Substitutions in a nanobody designed against a Sphingomonas DUF6894 protein

The target is a DUF6894 family protein from Sphingomonas, possibly a single domain of it. Its site combines one face of a helix with neighboring strands and loops, and presents both hydrophobic and charged side chains.

Target sequence: MPRYRLHLRNEHIDSPDQEGVDLPDLHAARAMAVAGIRDVLAHEVQKGAIDLRGHVDITDDSGGVLETIQFRNAALVIGDSRPQSD

Starting nanobody sequence: QVQLQESGGGLVQPGGSLRLSCAASGSVSNIYEMGWYRQAPGKQREQVATINKGGGTSYADSVKGRFTISRDNAKNTVYLQMNSLKPEDTAVYYCNAYTPNGPSLFPNSWGQGTQVTVSS

Here is the predicted structure of the unmutated complex.
Amino acid sequence: MPRYRLHLRNEHIDSPDQEGVDLPDLHAARAMAVAGIRDVLAHEVQKGAIDLRGHVDITDDSGGVLETIQFRNAALVIGDSRPQSD
Amino acid sequence: QVQLQESGGGLVQPGGSLRLSCAASGSVSNIYEMGWYRQAPGKQREQVATINKGGGTSYADSVKGRFTISRDNAKNTVYLQMNSLKPEDTAVYYCNAYTPNGPSLFPNSWGQGTQVTVSS
């Protein structure tokens, strides 16, 4: 199985993935990255904050960036987030 | 893959101070956040203070203004300075490391805990 690394990054934090994980394909890596982002969002909401700034870089084991997933694209925001029509 | 060693607990009188230390080892570059939680007998474990890689902190309302979390990045160690201690602060204090981008389904690592007792 290919090895992927899931690097968590934003303006204030760079959390590189030094170990990596063996996954069957990029689709599986993407699913894991989305789950990791959602875990961070849930962790931070327990402290009273929803902070959508940030992304995960999915790389191969040699450091090549295969995909970048933004925090804001890992969860659907529903409710008081409304367009300014407005 | 993160090991945590707490120290600095003990018995103090009300109004006293203690400083807790937690040294992290192992896969420390994946640590997004470290912090302190506490559990008193018969109560649920609660957050006390956290500090992330960027230096952002969070405190429980019950400890604001009395406790300060800090980090020594060179030693991968976090500290909890506890001032103006009250009997209500009596608990086992646990160090925590949060690693959301690791390969584990369990992103939290915990120390064994250190007892803090505030009593006359």

Residues are numbered sequentially along each chain, not by an antibody scheme. All structures and binding outcomes here are predictions from modeled interfaces, not measurements. Each design is made from, and compared with, the baseline, meaning the best design up to that point.

The first design changes N to D at position 101, in the binder's CDR3. The asparagine hydrogen-bonds to the backbone of target L6 and S15 and rests against L8. With this substitution, the binder is predicted to hold the target far less firmly. No reliable bound arrangement emerges. Aspartate cannot donate hydrogen bonds as the amide does, and its charge is probably costly beside a leucine. The starting design remains the baseline.

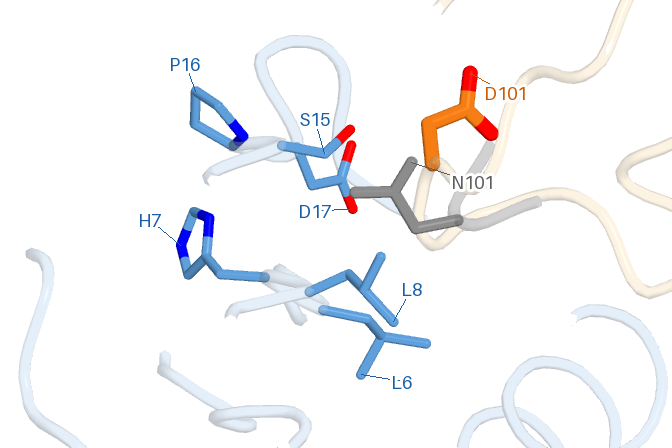
N to D at binder position 101 near target L6, L8 and S15, with the old side chain in gray, the new one in orange and target residues in blue. The close-ups each come from a single predicted structure, whose polar contacts are dashed; some don't hold up in repeat predictions, and the text doesn't count them.

The next design changes N to H at position 30, in CDR1, where the asparagine hydrogen-bonds to the backbone of target Q18. When introduced into this binder, histidine impairs predicted binding. The variant's placement is uncertain, but a rigid ring may fit poorly so close to the target backbone. Asparagine stays.

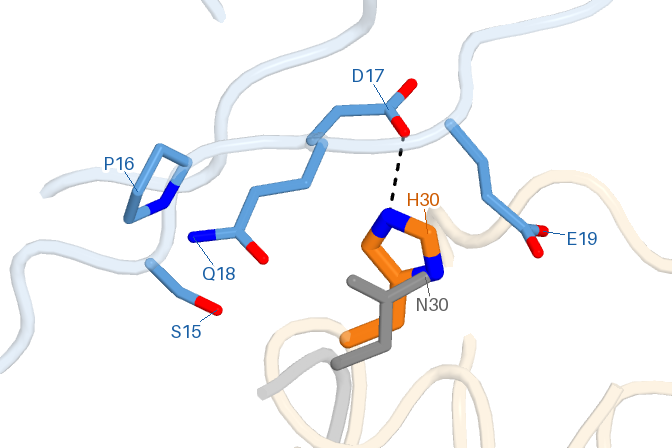
N to H at binder position 30, beside target S15 through E19.

Three substitutions follow together: N to S at position 30, K to S at position 53 in CDR2, and N to L at position 101. Binder N30 and N101 make the backbone hydrogen bonds already described, while K53 lies against target I13 and S15 and bonds to the backbone of D14. The predicted effect on binding is favorable. Binder S30 now bonds through its own backbone to target S15, S53 only grazes I13 and D14, and L101 nestles among L6, L8, G36 and V56. Binder Y32 also gains contact with target V40 and a hydrogen bond to E44. Leucine plausibly suits its hydrophobic surroundings, but this comparison cannot assign credit to any one substitution. All three enter the baseline.

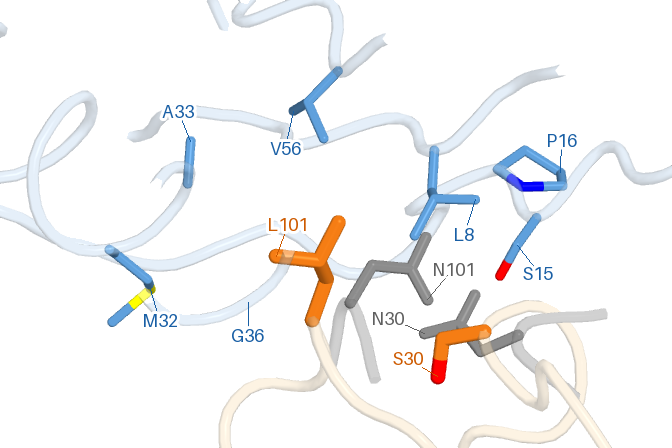
N to L at binder position 101 and N to S at position 30, with target residues including L8, S15, G36 and V56.

Another design changes I to L at position 31 and Y to W at position 32, both in CDR1, and L to T at position 101. Binder I31 only brushes target S15, Y32 contacts L8, I13 and V40 and bonds to E44, and L101 occupies its hydrophobic recess. With these substitutions, the binder is expected to hold the target less firmly. L31 makes no lasting contact. W32 keeps the hydrophobic contacts and adds S15 but lacks the bond to E44, and T101 reaches only L8 and S15. New contacts from binder S30 to the target P16 backbone and from Q47 to target K47 evidently do not compensate. The losses at either 32 or 101 could be responsible, and the baseline stands.

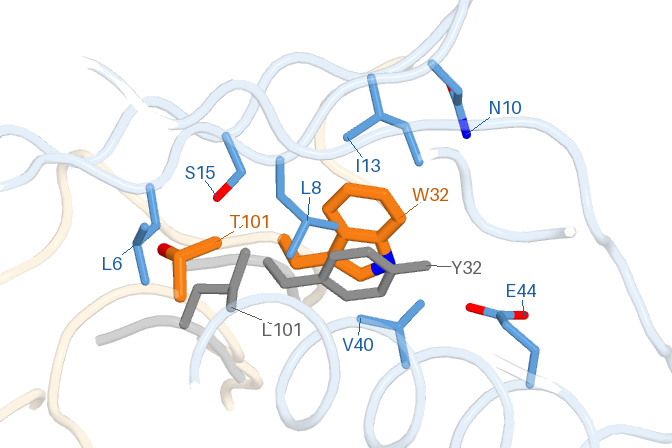
Y to W at binder position 32 and L to T at position 101, with target residues including L8, I13, V40 and E44.

In CDR3, P is changed to E at position 100, where the proline sits against target V40. This substitution severely impairs predicted binding, and the model cannot place the binder with confidence. Glutamate would bring negative charge to a hydrophobic contact near target D39, and losing proline may also loosen the loop. Proline is retained.

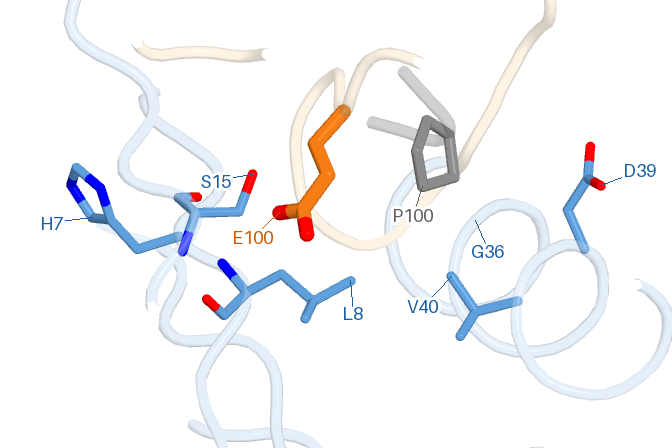
P to E at binder position 100, overlaid on the earlier design's pose near target G36, D39 and V40.

The next design combines S to R at position 27 and S to F at position 29, both in CDR1, with L to Y at position 101. Binder S27 hydrogen-bonds to target E19, S29 touches Q18, and L101 contacts L6, L8, G36 and V56. The computed effect is strongly unfavorable, with no dependable model of the complex. Each new side chain is larger than the one it replaces, so crowding is plausible, although its source is unresolved. None is kept.

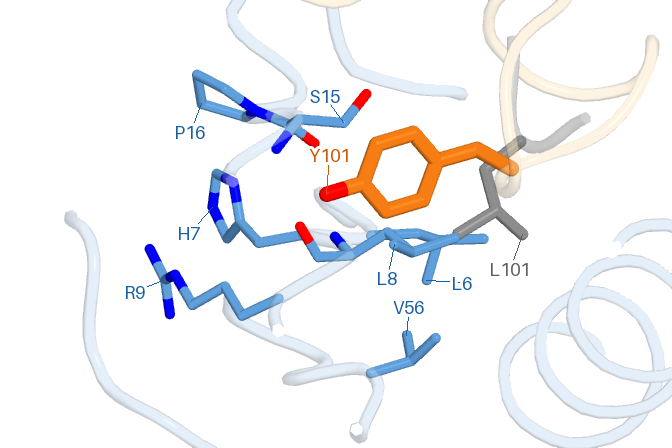
L to Y at binder position 101, overlaid on the earlier design's pose near target L6, L8, S15 and V56.

Changing S to N at position 30 restores the starting residue where the serine bonds through its backbone to target S15. With asparagine, the binder is predicted to hold the target about as firmly. The same bond persists, as is reasonable for a main-chain interaction. Serine therefore probably contributes little to the earlier gain from three substitutions, though it remains in the baseline.

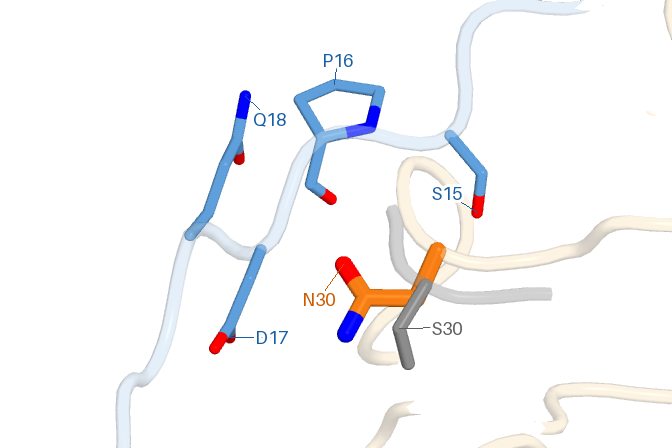
S to N at binder position 30, beside target S15, P16, D17 and Q18.

At position 53, S is changed to H. The serine makes only glancing contact with target I13 and D14. When introduced into this binder, histidine weakens modeled binding. It presses more closely against both residues, but neighboring binder N52 loses its contact with I13. Added bulk here may displace CDR2, so the closer contact brings no net benefit. Serine stays.

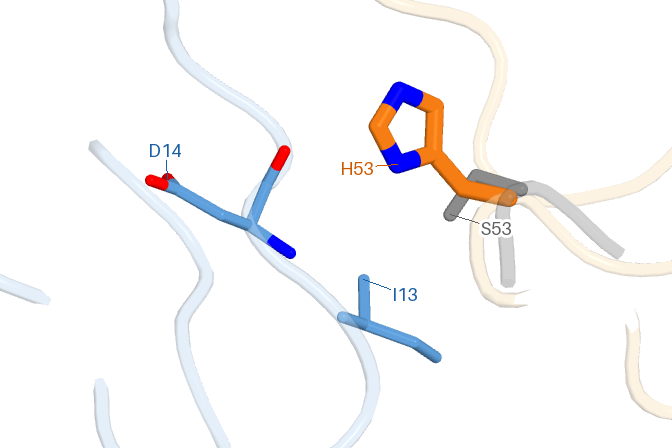
S to H at binder position 53, beside target I13 and D14.

In CDR1, E is changed to I at position 33. The glutamate lies against and hydrogen-bonds to target H43 and forms a salt bridge with K47, although it is also close to the like-charged E44. The prediction for binding is strongly unfavorable, and the variant has no well-defined bound position. Isoleucine can form neither polar interaction, which likely outweighs any relief of repulsion from E44. The baseline keeps glutamate.

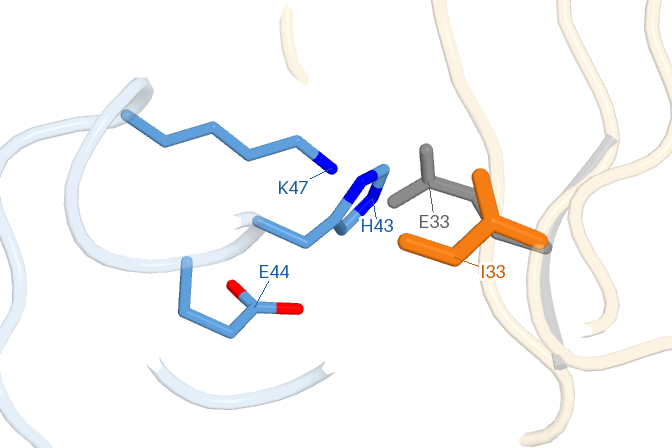
E to I at binder position 33, overlaid on the earlier design's pose near target H43, E44 and K47.

In CDR3, Y is changed to K at position 98. The tyrosine lies against target D39 and H43 and hydrogen-bonds to D39 and to the backbone of D39 and V40. With lysine, the binder is expected to hold the target much less firmly. No trustworthy arrangement is obtained. Although lysine could in principle pair with D39, its flexible chain probably cannot replace a flat ring that positions a hydroxyl against the helix. Tyrosine is retained.

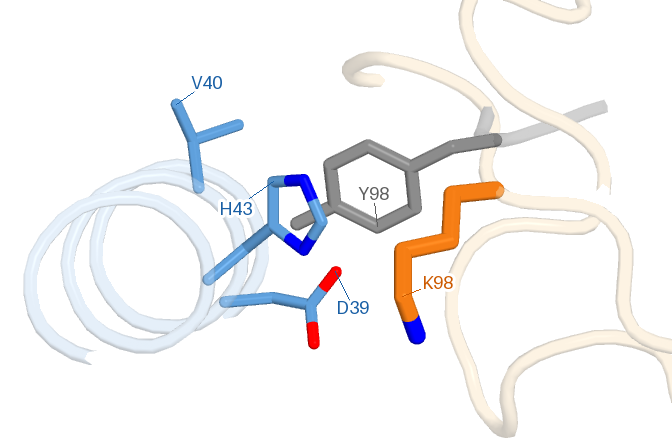
Y to K at binder position 98, beside target D39, V40 and H43.

The next design changes L to N at position 101, returning the starting residue in place of the leucine that contacts target L6, L8, G36 and V56. In this background, the substitution improves predicted binding. The asparagine now hydrogen-bonds to target S15 and the backbone of S15 and P16, and lies against S15 and D17. Binder Q1 gains a backbone bond to target E19, and S27 settles against Q18 and E19. A neutral amide apparently gains more along this polar stretch than leucine does in the recess. The design becomes the baseline and differs from the start only at positions 30 and 53, which points indirectly to S53 as a source of the earlier gain.

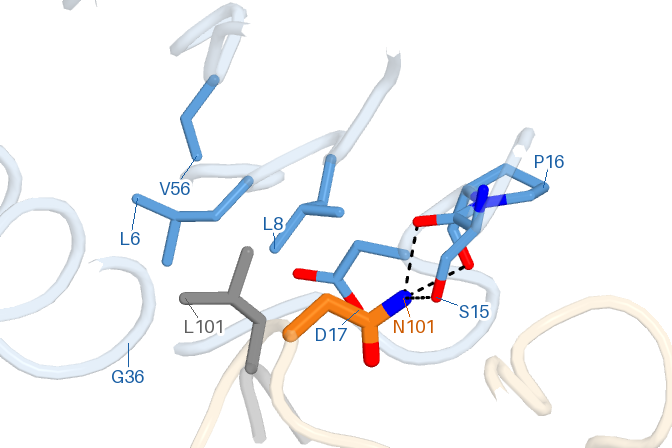
L to N at binder position 101, with target residues including L6, L8, S15, P16 and D17.

Position 98 is then changed from Y to L. Here the tyrosine contacts target D39, V40 and H43 and keeps its hydrogen bonds to the helix. The modeled effect is strongly unfavorable, and the binder's placement becomes unreliable. Leucine is hydrophobic but offers neither ring nor hydroxyl, so the failure of both it and lysine suggests that tyrosine's shape and hydrogen bonding matter. The baseline is unchanged.

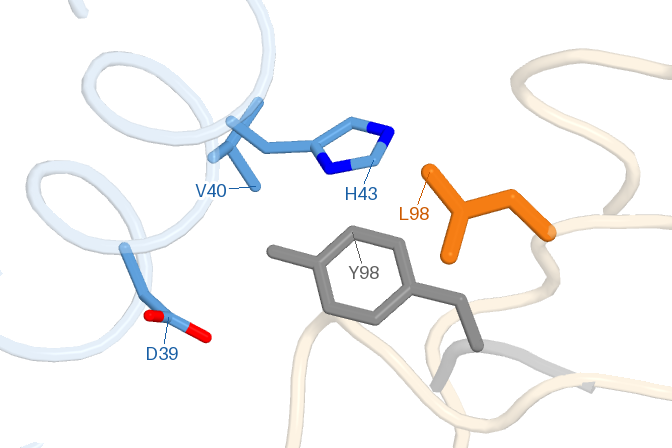
Y to L at binder position 98, beside target D39, V40 and H43.

At position 32, Y is changed to R. The tyrosine spans target L8, I13, V40 and E44 and hydrogen-bonds to E44. With arginine, the binder is predicted to hold the target far less firmly. The modeling yields no convincing complex. Arginine might pair with E44, but it would put a charge among hydrophobic residues that an aromatic ring probably covers better. Tyrosine stays.

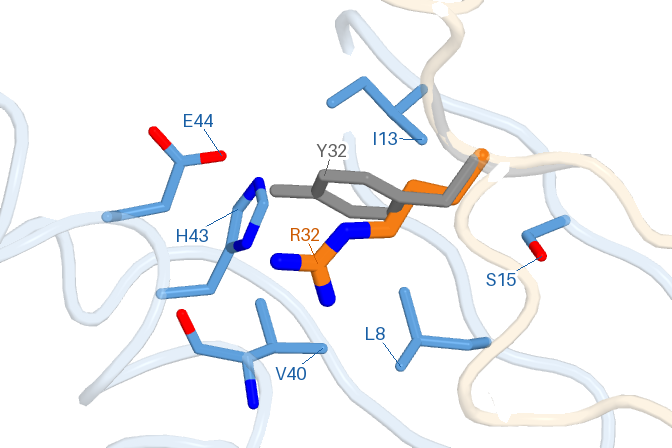
Y to R at binder position 32, overlaid on the earlier design's pose near target L8, I13, V40 and E44.

In CDR3, S is changed to V at position 104, where the serine has no persistent contact with the target. When introduced into this binder, valine improves computed binding. It makes no persistent contact either, so contacts do not explain the gain, although an effect on loop shape is possible. Valine joins the baseline.

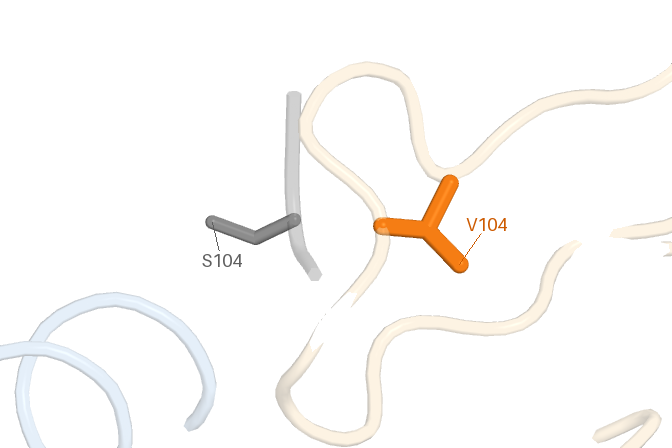
S to V at binder position 104, with no target residue close enough to be drawn.

The change from Y to L at position 98 is repeated on this baseline, in which the tyrosine contacts target D39 and H43 and bonds to D39 and the backbone of D39 and V40. The predicted effect is again strongly unfavorable. This time a bound model is available, and leucine touches only H43, with no hydrogen bonds. Binder Q1 also loses its bond to target E19, and S27 its close fit against Q18 and E19, suggesting that Y98 helps seat the whole binder. Tyrosine is kept.

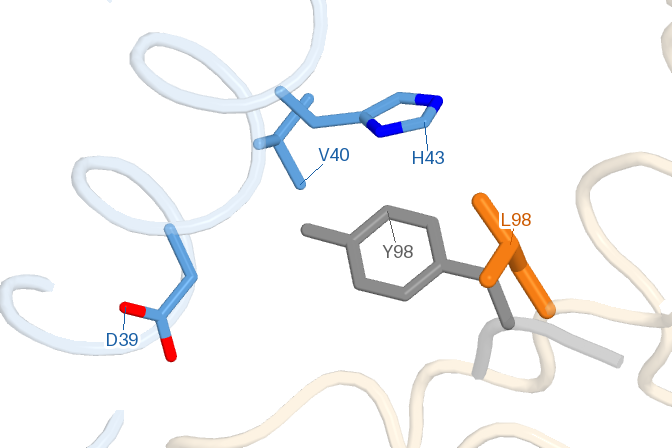
Y to L at binder position 98, shown with target D39, V40 and H43.

Another design changes S to F at position 27, G to R at position 54 in CDR2, and N to D at position 101. Binder S27 contacts target Q18 and E19 and bonds to E19, G54 skims H12 and I13, and N101 bonds to the backbone of S15 and P16 while touching D17. With these substitutions, the binder is expected to hold the target much less firmly. No credible pose results. Aspartate at 101 is a likely contributor, given its earlier effect alone and the nearby acidic D17, but the bulkier residues may add to the loss. None is carried forward.

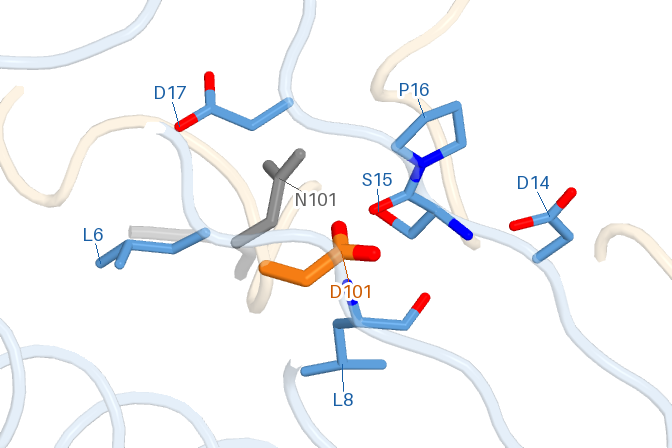
N to D at binder position 101, overlaid on the earlier design's pose near target S15, P16 and D17.

Next, S is changed to R at position 27 alone, replacing the serine that fits against target Q18 and E19 and bonds to E19. This substitution impairs predicted binding. Arginine still touches E19 but forms no hydrogen bond or salt bridge with it. Backbone bonds from binder Q1 to target E19 and from binder V28 and S29 to Q18 also disappear. The long side chain may push CDR1 away despite its complementary charge. Serine stays.

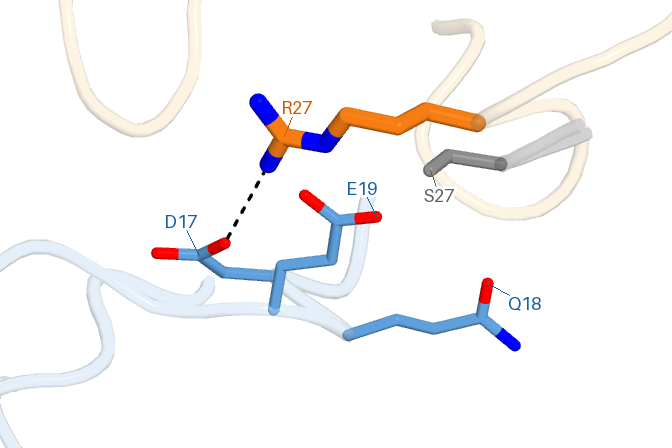
S to R at binder position 27, beside target D17, Q18 and E19.

A further design changes G to S at position 26 in CDR1, N to F at position 52 in CDR2, and P to E at position 103 in CDR3. Binder G26 grazes target Q18, N52 rests against I13, and P103 against V21. The computed effect is strongly unfavorable. S26 has no stable contact, F52 shifts to H12, and E103 to M32. Binder Y32 gains a bond to target N10, but Q1 and S27 lose their bonds to E19, and S27 its contact with Q18. The binder seems to sit differently, for reasons that cannot be traced to one substitution. The baseline stands.

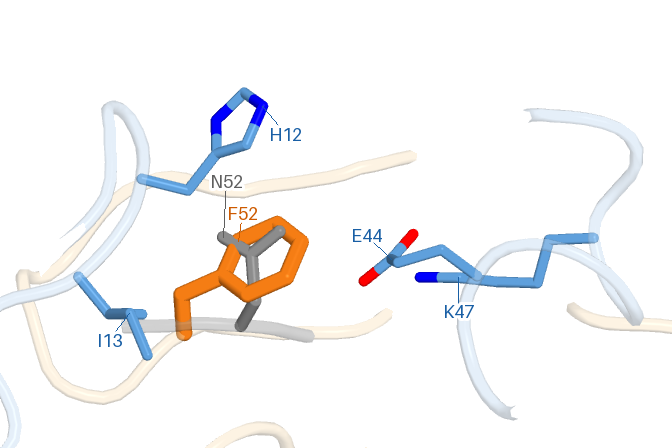
N to F at binder position 52, with target H12, I13, E44 and K47.

The best design overall carries N to S at position 30, K to S at position 53 and S to V at position 104. It is predicted to bind far better than the start, and its modeled interface is moderately confident.

Final nanobody sequence: QVQLQESGGGLVQPGGSLRLSCAASGSVSSIYEMGWYRQAPGKQREQVATINSGGGTSYADSVKGRFTISRDNAKNTVYLQMNSLKPEDTAVYYCNAYTPNGPVLFPNSWGQGTQVTVSS

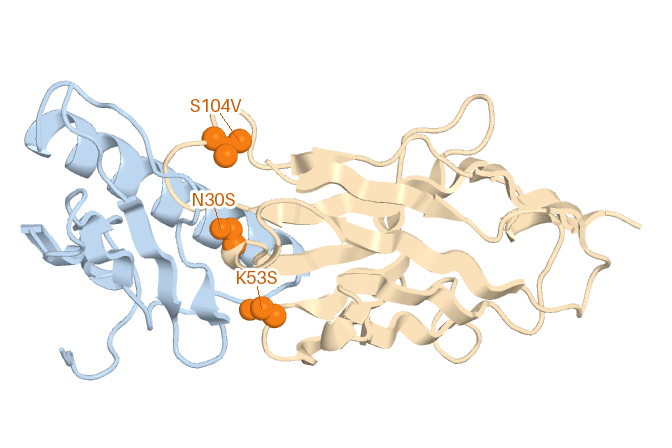
The whole final complex, with the target in pale blue, the binder in pale orange and side chains that differ from the start as orange spheres.

Against this target, the predictions favor a binder that grips the helix while following the backbone from target S15 to E19. On the helix side, they favor tyrosine at binder position 98 for D39, V40 and H43, glutamate at 33 for H43 and K47, and proline at 100 against V40. Tyrosine at 32 covers the hydrophobic patch of target L8, I13 and V40 while bonding to E44. Along the polar stretch, they favor a neutral amide at 101, serine at 27, and serine or asparagine at 30. A small residue at 53 and valine at 104 are also preferred, the latter without a direct contact. The predictions disfavor negative charge at 100 or 101, bulky residues at 27, 30 or 53, and removal of the glutamate at 33. They also disfavor arginine or lysine at 27, 32 or 98, even though each position lies beside an acidic target residue.